Tuning a minibinder against a FliH/SctL family protein

A phenylalanine sits amid leucines, valines and isoleucines on the helices of this target, a FliH/SctL family protein from Polymorphobacter. The binder is a 92-residue helical miniprotein.

Target sequence: MSNAAASYAGLASLYAAMLPPPPEPEFEPEPAIDVEAIADEAYQSGFAAGLAQAEATFQPERALLATATTELIAASVVDPDTVRSVFLNLVRALAEAAVAAELIVNPEVISRLVDTALASVETRDGIVVRLHPDDIGVFALDLPVVADPTLTPGTVVIDGPGFVVRDGLDARLAVIIEGLA

Starting binder: MPSSPSDDEADELLEAFLDIFSEEQVDEEMELVEEFLEKALEEEGMTVEELDSMDPEDYPPLVRIAKYIYDRASAVYDRYKKLRARRRAAAA

The two are predicted to dock like this:
């Protein structure tokens, strides 16, 4: 009787091989106090924590990918289109994890995405900015903001009279990944 | 809650996949990762030369994410090549 741990271990092993342990710091021993080295260490630590949390969130999807991979191996048939589909799904999962990690380390990304989206609208009258609840407390915004838990963290939606603007690292990465298929 | 696999366990699983995936298939997937990075650079209006000369802390977030995935895939690809070379040497 196979157990879920064996199937998970197969997929987790592929993820672990693609996810680094925290990189060893490569210090340049020049400055006495190096603010950028301190910030870089905090970035690496926050990125690893974000990846671990996003990985836990993706457990059901990883189980589905592990099951599909196991069924293909059991059939002893490996065609290129199926290999490509499994690979693109792994890339998508890694990209989603990396976005989550980036948002933890660089909360300023959200404010820049909001600024970019606002620059593309012709009027600010009657607009509302929708953000995931985790993104709202990161910066001050002099516009109505609505918490929307259905959005992926790092997604900006601007609802206006007769228009909607949507942007986000997740959405941009998804378009690129879709173009590879 | 199970712990993450070690590098030795990852190598064992990669060896289990060696008979399933041809070297050509693995090479094609690595090319796909390269294309992913190139498209991310295109989206930001950057060239590979600009990326190579830029400090990583200055990367746009989209490019930083794509570069991270590229670097990780390259590391896995290098481990795969080492394991395949060891298997060929052992068979000789």
């Amino acid at each position: 009787m196979s157990n879920a741990a064996a199937s998970y271990a197969g997929l987790a092993s592929l993820y672990a091989a693609m996810l680094p342990p925290p990189p060893e710091p490569e210090f340049e021993p020049e400055p006495a106090i190096d603010v950028e080295a301190i910030a870089d260490e905090a970035y690496q630590s926050g990125f690893a924590a974000g990846l671990a949390q996003a990985e836990a969130t993706f457990q059901p999807e990883r189980a589905l990918l592990a099951t599909a991979t196991t069924e293909l191996i059991a059939a002893s048939v490996v065609d290129p289109d199926t290999v490509r589909s499994v690979f693109l799904n792994l890339v998508r999962a890694l990209a989603e994890a990396a976005v989550a990690a980036e948002l933890i380390v660089n909360p300023e990304v959200i404010s820049r995405l909001v600024d970019t989206a606002l620059a593309s609208v012709e009027t600010r009258d009657g607009i509302v900015v929708r953000l995931h609840p985790d993104d709202i407390g990161v910066f001050a915004l002099d516009l109505p903001v609505v918490a929307d838990p259905t959005l992926t963290p790092g997604t900006v939606v601007i609802d206006g009279p007769g228009f909607v603007v949507r942007d986000g690292l997740d959405a941009r990465l998804a378009v690129i990944i879709e173009g590879l298929a | 809650m199970p712990s993450s696999p070690s590098d030795d366990e990852a190598d064992e699983l990669l060896e289990a996949f060696l008979d399933i995936f041809s070297e050509e298939q693995v090479d094609e997937e690595m090319e796909l990762v390269e294309e992913f990075l190139e498209k991310a650079l295109e989206e930001e209006g950057m060239t590979v030369e600009e990326l190579d000369s830029m400090d990583p802390e200055d990367y746009p977030p989209l490019v930083r994410i794509a570069k991270y995935i590229y670097d990780r895939a390259s590391a896995v690809y290098d481990r795969y090549k080492k394991l395949r070379a060891r298997r060929r040497a052992a068979a000789a």

All structures here are computed, and each mutation's effect is inferred from those predictions, not measured. Every candidate is compared with the parent sequence, meaning the best design so far.

The first candidate is A40H+L62M+R64N. Binder Ala40 grazes target Ile176, Leu62 rests on target Leu173 and Ile176, and Arg64 meets target Tyr43 and salt-bridges to Glu102. Grafting these onto the parent sequence greatly loosens its predicted grip. No reliable pose emerges. Asparagine cannot keep the salt bridge, but any of the three could be responsible.

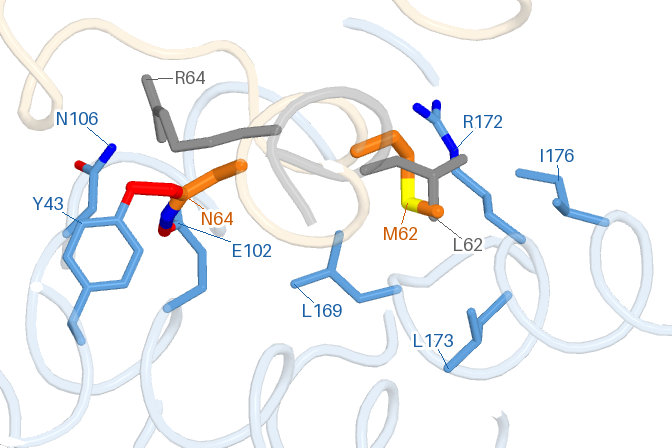
R64N and L62M near target Glu102, Leu173 and Ile176, with old side chains gray, new ones orange and target residues blue. The close-ups each come from a single predicted structure, whose polar contacts are dashed; a bond that most other predictions lack is treated as absent in the text.

Next is K39I+A40Q+E57R. Binder Lys39 lies against target Ile176 and Leu180, Ala40 skims Ile176, and loop residue Glu57 has no lasting partner. So here's the deal: this one is predicted to bind far worse. Its placement is uncertain, so contacts cannot explain the loss.

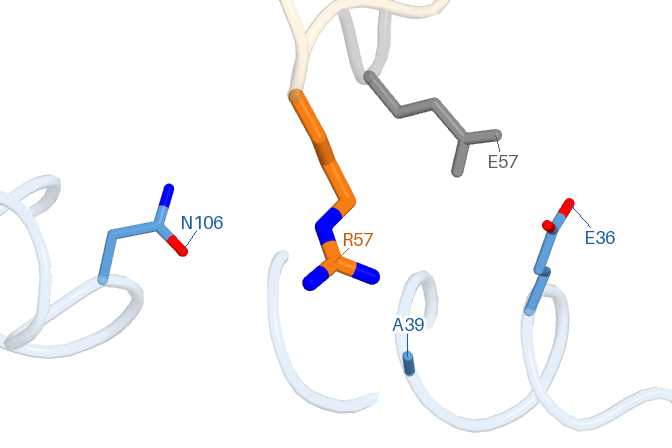
E57R, laid onto the parent's pose, near target Glu36, Ala39 and Asn106.

K39L+A40S+Y68S changes the same binder pair beside target Ile176, plus helix 4's Tyr68, which leans on target Leu51. Binding-wise, the variant is predicted to be impaired. The model cannot settle on a pose, and the three effects are inseparable.

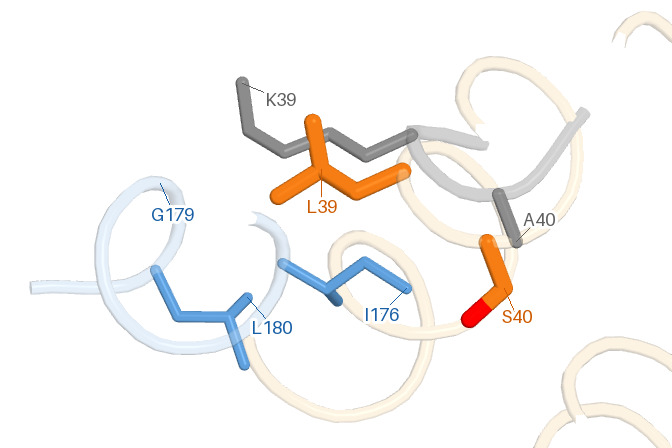
K39L and A40S beside target Ile176, Gly179 and Leu180.

In F21V+Q25E+Y68R, the binder gives up Phe21 on target Val83, Gln25 at the fringe of target Val78, Pro80 and Val83, and Tyr68 on target Leu51. Adding these leaves the predicted grip about unchanged. The pose shifts, with Val21 still on Val83, Glu25 still peripheral, and Arg68 only brushing target Ala98, Ala101 and Glu102. Neither aromatic ring seems essential, though new contacts elsewhere, such as binder Phe17 on target Leu72, may compensate.

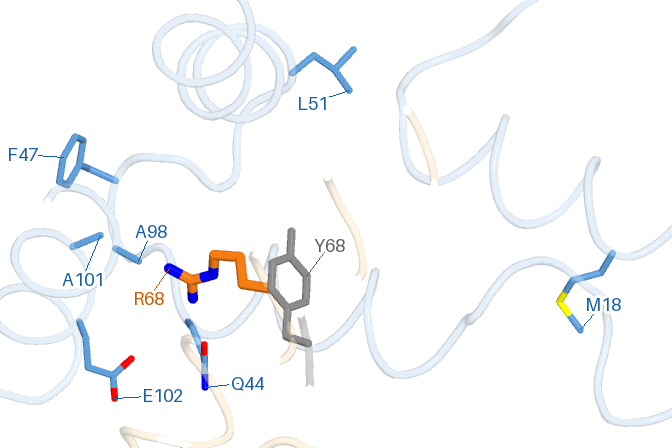
Y68R among target Phe47, Leu51, Ala98, Ala101 and Glu102.

E57K reverses the charge of the binder loop residue that has no regular target contact. It is predicted to bind about the same. Lys57 reaches target Tyr43 in a shifted pose while binder Arg64 lets go of it, possibly an even trade.

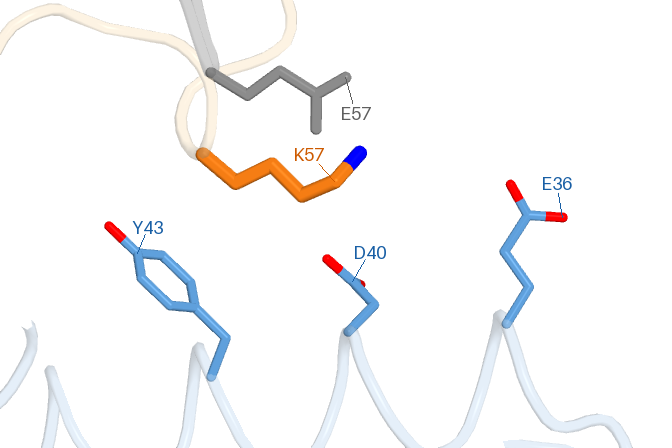
E57K near target Glu36, Asp40 and Tyr43.

L62E replaces the helix 4 leucine lying on target Leu173 and Ile176. Predicted binding is impaired. There is no trustworthy pose, but a carboxylate against those hydrocarbon side chains would probably shed water without gaining a partner.

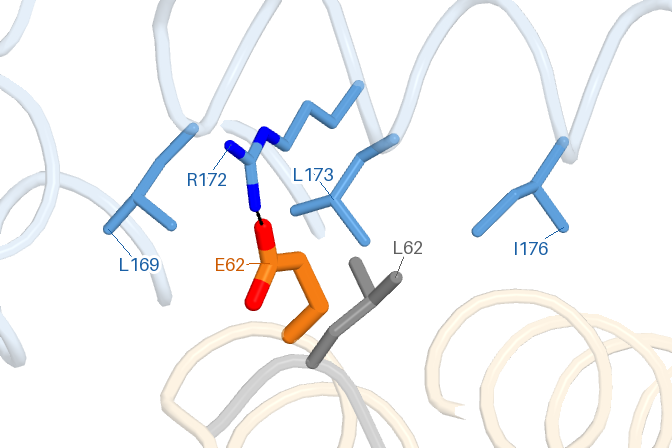
L62E beside target Leu169, Arg172, Leu173 and Ile176.

E29D shortens the helix 2 glutamate that lies across target Val83 and Phe87. This mutation loosens the predicted grip. The pose is unresolved; plausibly glutamate's methylene groups provide the packing, and aspartate offers less of it while drawing the charge closer.

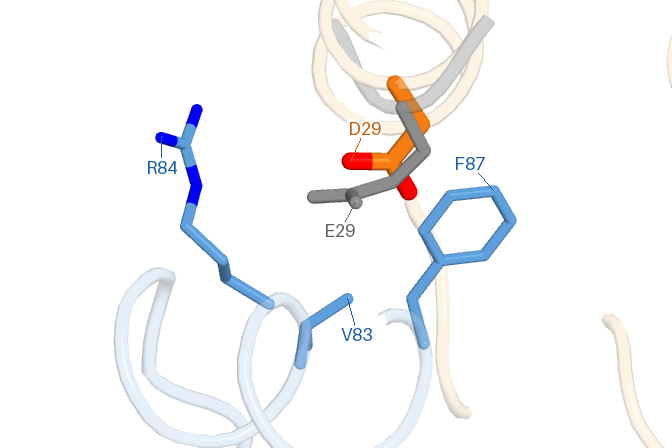
E29D, laid onto the parent's pose, near target Val83, Arg84 and Phe87.

L13F+K39Q+L62Y alters binder Leu13, which skims target Ala9 and Ser13, along with Lys39 on target Ile176 and Leu180 and Leu62 on target Leu173 and Ile176. The prediction is that it binds far worse. No dependable pose forms. Tyrosine may be too bulky or polar at 62, though it is not tested alone.

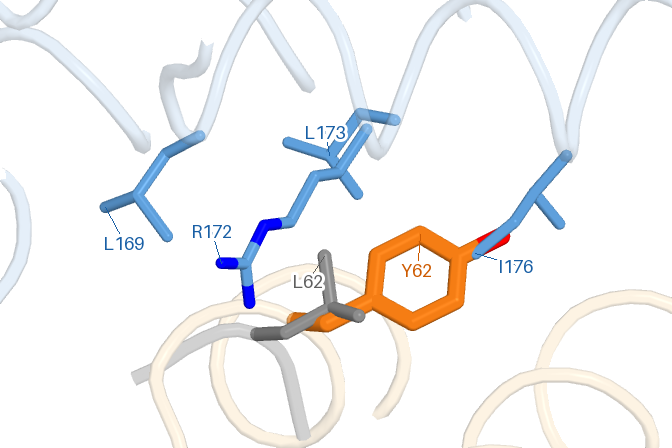
L62Y, laid onto the parent's pose, near target Leu169, Arg172, Leu173 and Ile176.

E29K returns to the binder glutamate over target Val83 and Phe87. Binding-wise, the model finds it impaired, and cannot place it reliably. Lysine has methylenes to spare, so perhaps its positive charge is unwelcome beside target Arg84.

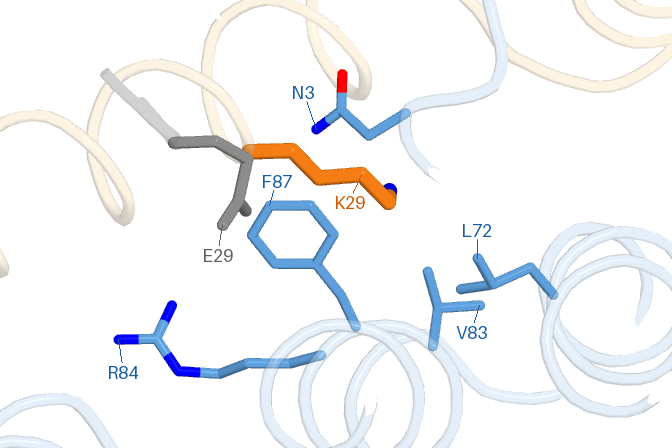
E29K with target Val83, Arg84 and Phe87.

Q25V+L32Y+F36I falls entirely in binder helix 2. Gln25 grazes the area around target Pro80, Leu32 sits on target Arg84, Phe87 and Leu180, and Phe36 covers target Leu173, Ile176, Ile177 and Leu180. Grafting these on weakens the predicted hold. With no clear pose, I can only suspect that reshaping two well-packed side chains spoils the fit.

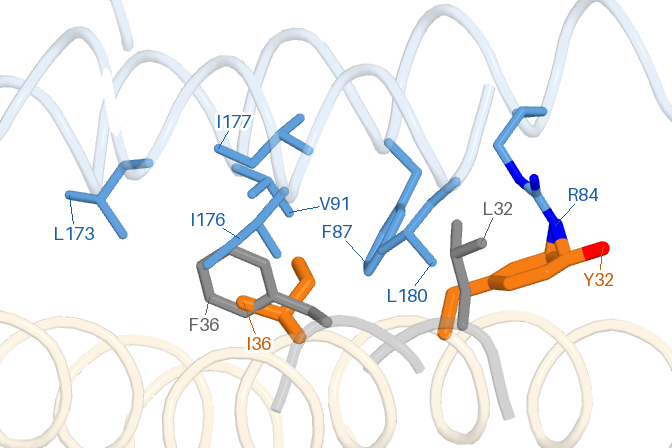
F36I and L32Y facing target Arg84, Phe87, Leu173, Ile177 and Leu180.

E35L+I65A+I69L changes binder Glu35 on target Leu180, Ile65 on target Ala98, Val99 and Leu173, and Ile69 on target Leu94 and Ala95. Here's the deal: it is expected to bind far worse. The binder has no definite placement. Alanine at 65 could leave a cavity, although the other mutations may contribute.

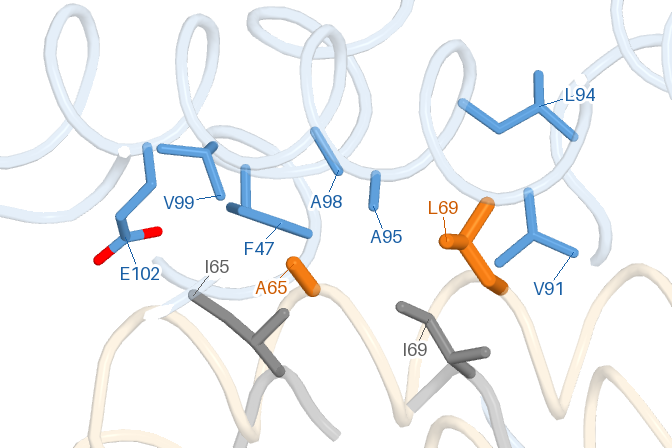
I65A and I69L facing target Leu94, Ala95, Ala98 and Val99.

A73I enlarges a helix 4 alanine that only just reaches target Met18. Predicted binding is greatly improved. The pose adjusts, Ile73 nestles against target Phe87 and Leu94, and binder Ile65 picks up target Glu102. The likely reason is that isoleucine covers hydrophobic surface that alanine was too short to reach. A73I joins the parent sequence.

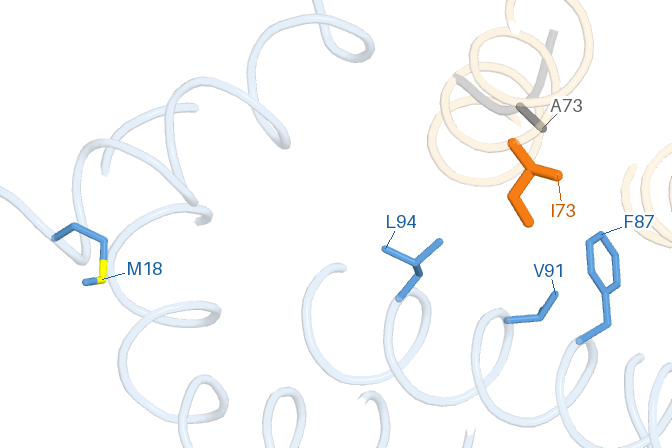
A73I among target Met18, Phe87, Val91 and Leu94.

Then comes F21I+Q25E+E29L. Binder Phe21 contacts target Val83, Gln25 skirts target Val78, Pro80 and Val83, and Glu29 now lies on target Val83, Arg84 and Phe87. Grafting these onto the parent sequence improves its predicted grip. In a shifted pose, Ile21 keeps Val83, Glu25 stays marginal, and Leu29 covers Val83 and Phe87. Uncharged packing at 29 would fit the losses with aspartate and lysine, but leucine is not tested alone. All three carry forward.

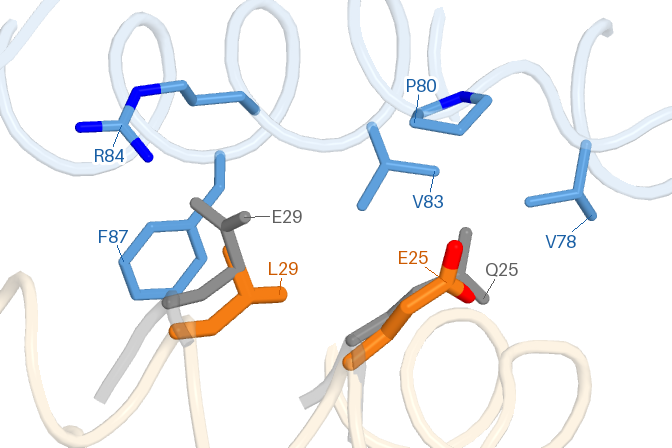
E29L and Q25E near target Pro80, Val83 and Phe87, with the old binder laid onto the new pose.

F36Y+P61K+I73L replaces binder Phe36 on target Val91, Leu173, Ile176, Ile177 and Leu180, Pro61 on target Glu102, Val109, Arg112 and Leu169, and Ile73 on target Phe87 and Leu94. It is predicted to bind far worse, with no credible pose. A buried hydroxyl, a lost proline or different branching could each be the cause.

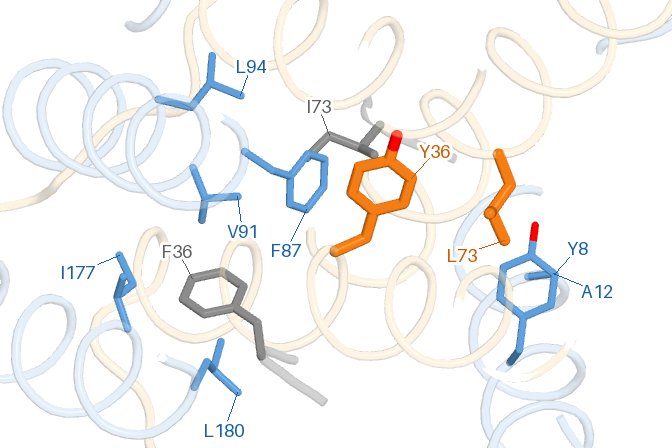
F36Y and I73L, laid onto the parent's pose, near target Phe87, Leu94, Ile177 and Leu180.

E34D+F36M+A75Q combines two binder positions lacking consistent target contacts with Phe36, which spans the patch around target Ile177. Binding-wise, the prediction is about unchanged. Asp34 and Gln75 stay uninvolved, Met36 keeps only target Leu180, and the shifted pose brings binder Leu62 onto target Ile176. A flexible nonpolar side chain seems tolerable at 36, perhaps because its neighbor takes up the slack.

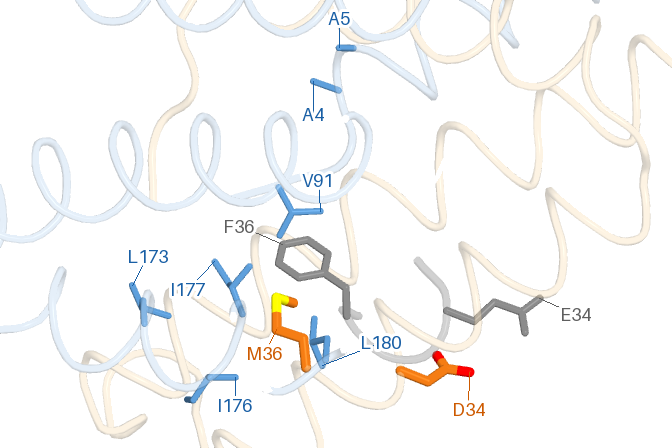
F36M and E34D, with target Val91, Leu173, Ile176, Ile177 and Leu180.

In E43K+I65T+Y77N, binder Glu43 grazes target Arg172, Ile65 sits against target Ala98, Val99, Glu102 and Leu173, and Tyr77 has no stable target contact. These mutations sharply loosen the predicted grip, leaving the pose undetermined. Threonine, like alanine earlier, may underfill position 65, and Lys43 might repel Arg172.

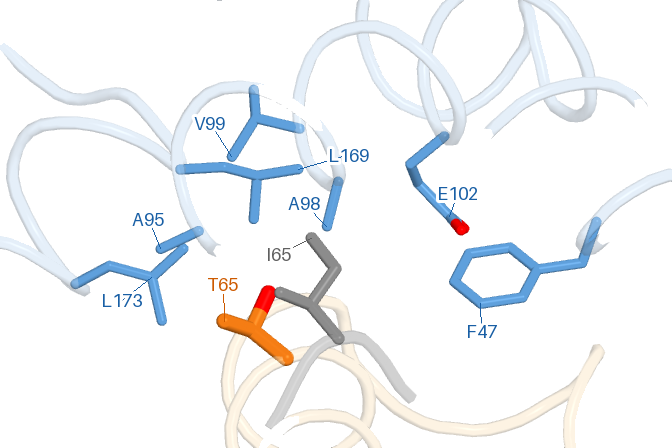
I65T, laid onto the parent's pose, near target Ala98, Val99, Glu102 and Leu173.

F17L+S22P+A40V involves binder Phe17, by now just brushing target Thr69, the loop residue Ser22, with no regular partner, and Ala40 at the edge of target Ile176. So here's the deal: it is predicted to bind better. The pose shifts, Leu17 reaches target Phe87, and Val40 settles onto Ile176. Both add nonpolar packing, while Pro22 stays off the target and might stiffen the loop. The credit cannot be divided, and all three are kept.

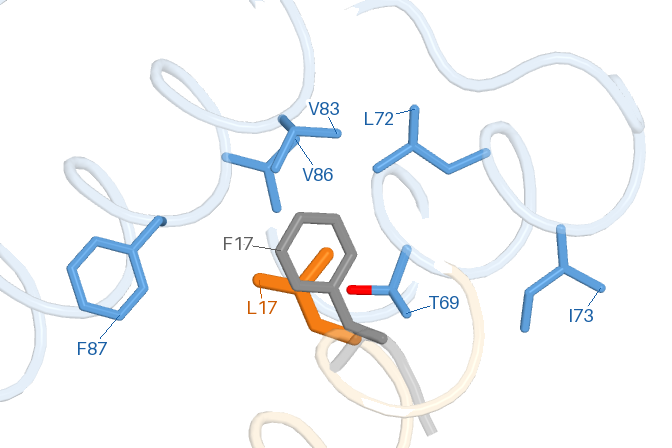
F17L among target Thr69, Leu72, Val83, Val86 and Phe87.

That makes the best design F17L+F21I+S22P+Q25E+E29L+A40V+A73I, with a confidently modelled interface and far better predicted binding than the start.

Final binder: MPSSPSDDEADELLEALLDIIPEEEVDELMELVEEFLEKVLEEEGMTVEELDSMDPEDYPPLVRIAKYIYDRISAVYDRYKKLRARRRAAAA

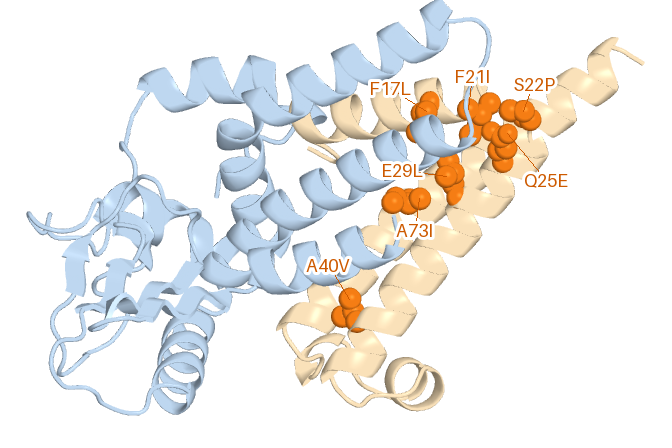
The final complex, with the target pale blue, the binder pale orange and side chains that differ from the start as orange spheres.

The predictions favor surrounding target Phe87 with aliphatic side chains, here binder Leu14, Leu17, Leu29, Leu32, Val33 and Ile73. The clearest case is isoleucine at 73, which also reaches target Leu94. On the target's Leu173, Ile176 and Leu180 patch, they favor phenylalanine or methionine at binder 36, leucine at 62 and perhaps valine at 40. Binder Ile65 and Ile69 cover the target helix from Leu94 to Val99, while Arg64 and Arg72 add salt bridges to target Glu102 and Glu55.

The predictions argue against aspartate or lysine at binder 29 and glutamate at 62. Shrinking Ile65 or replacing Lys39 also looks risky, though those mutations only appear in combinations. Binder positions 34, 57 and 75, away from the hydrophobic core of the interface, seem to leave more freedom.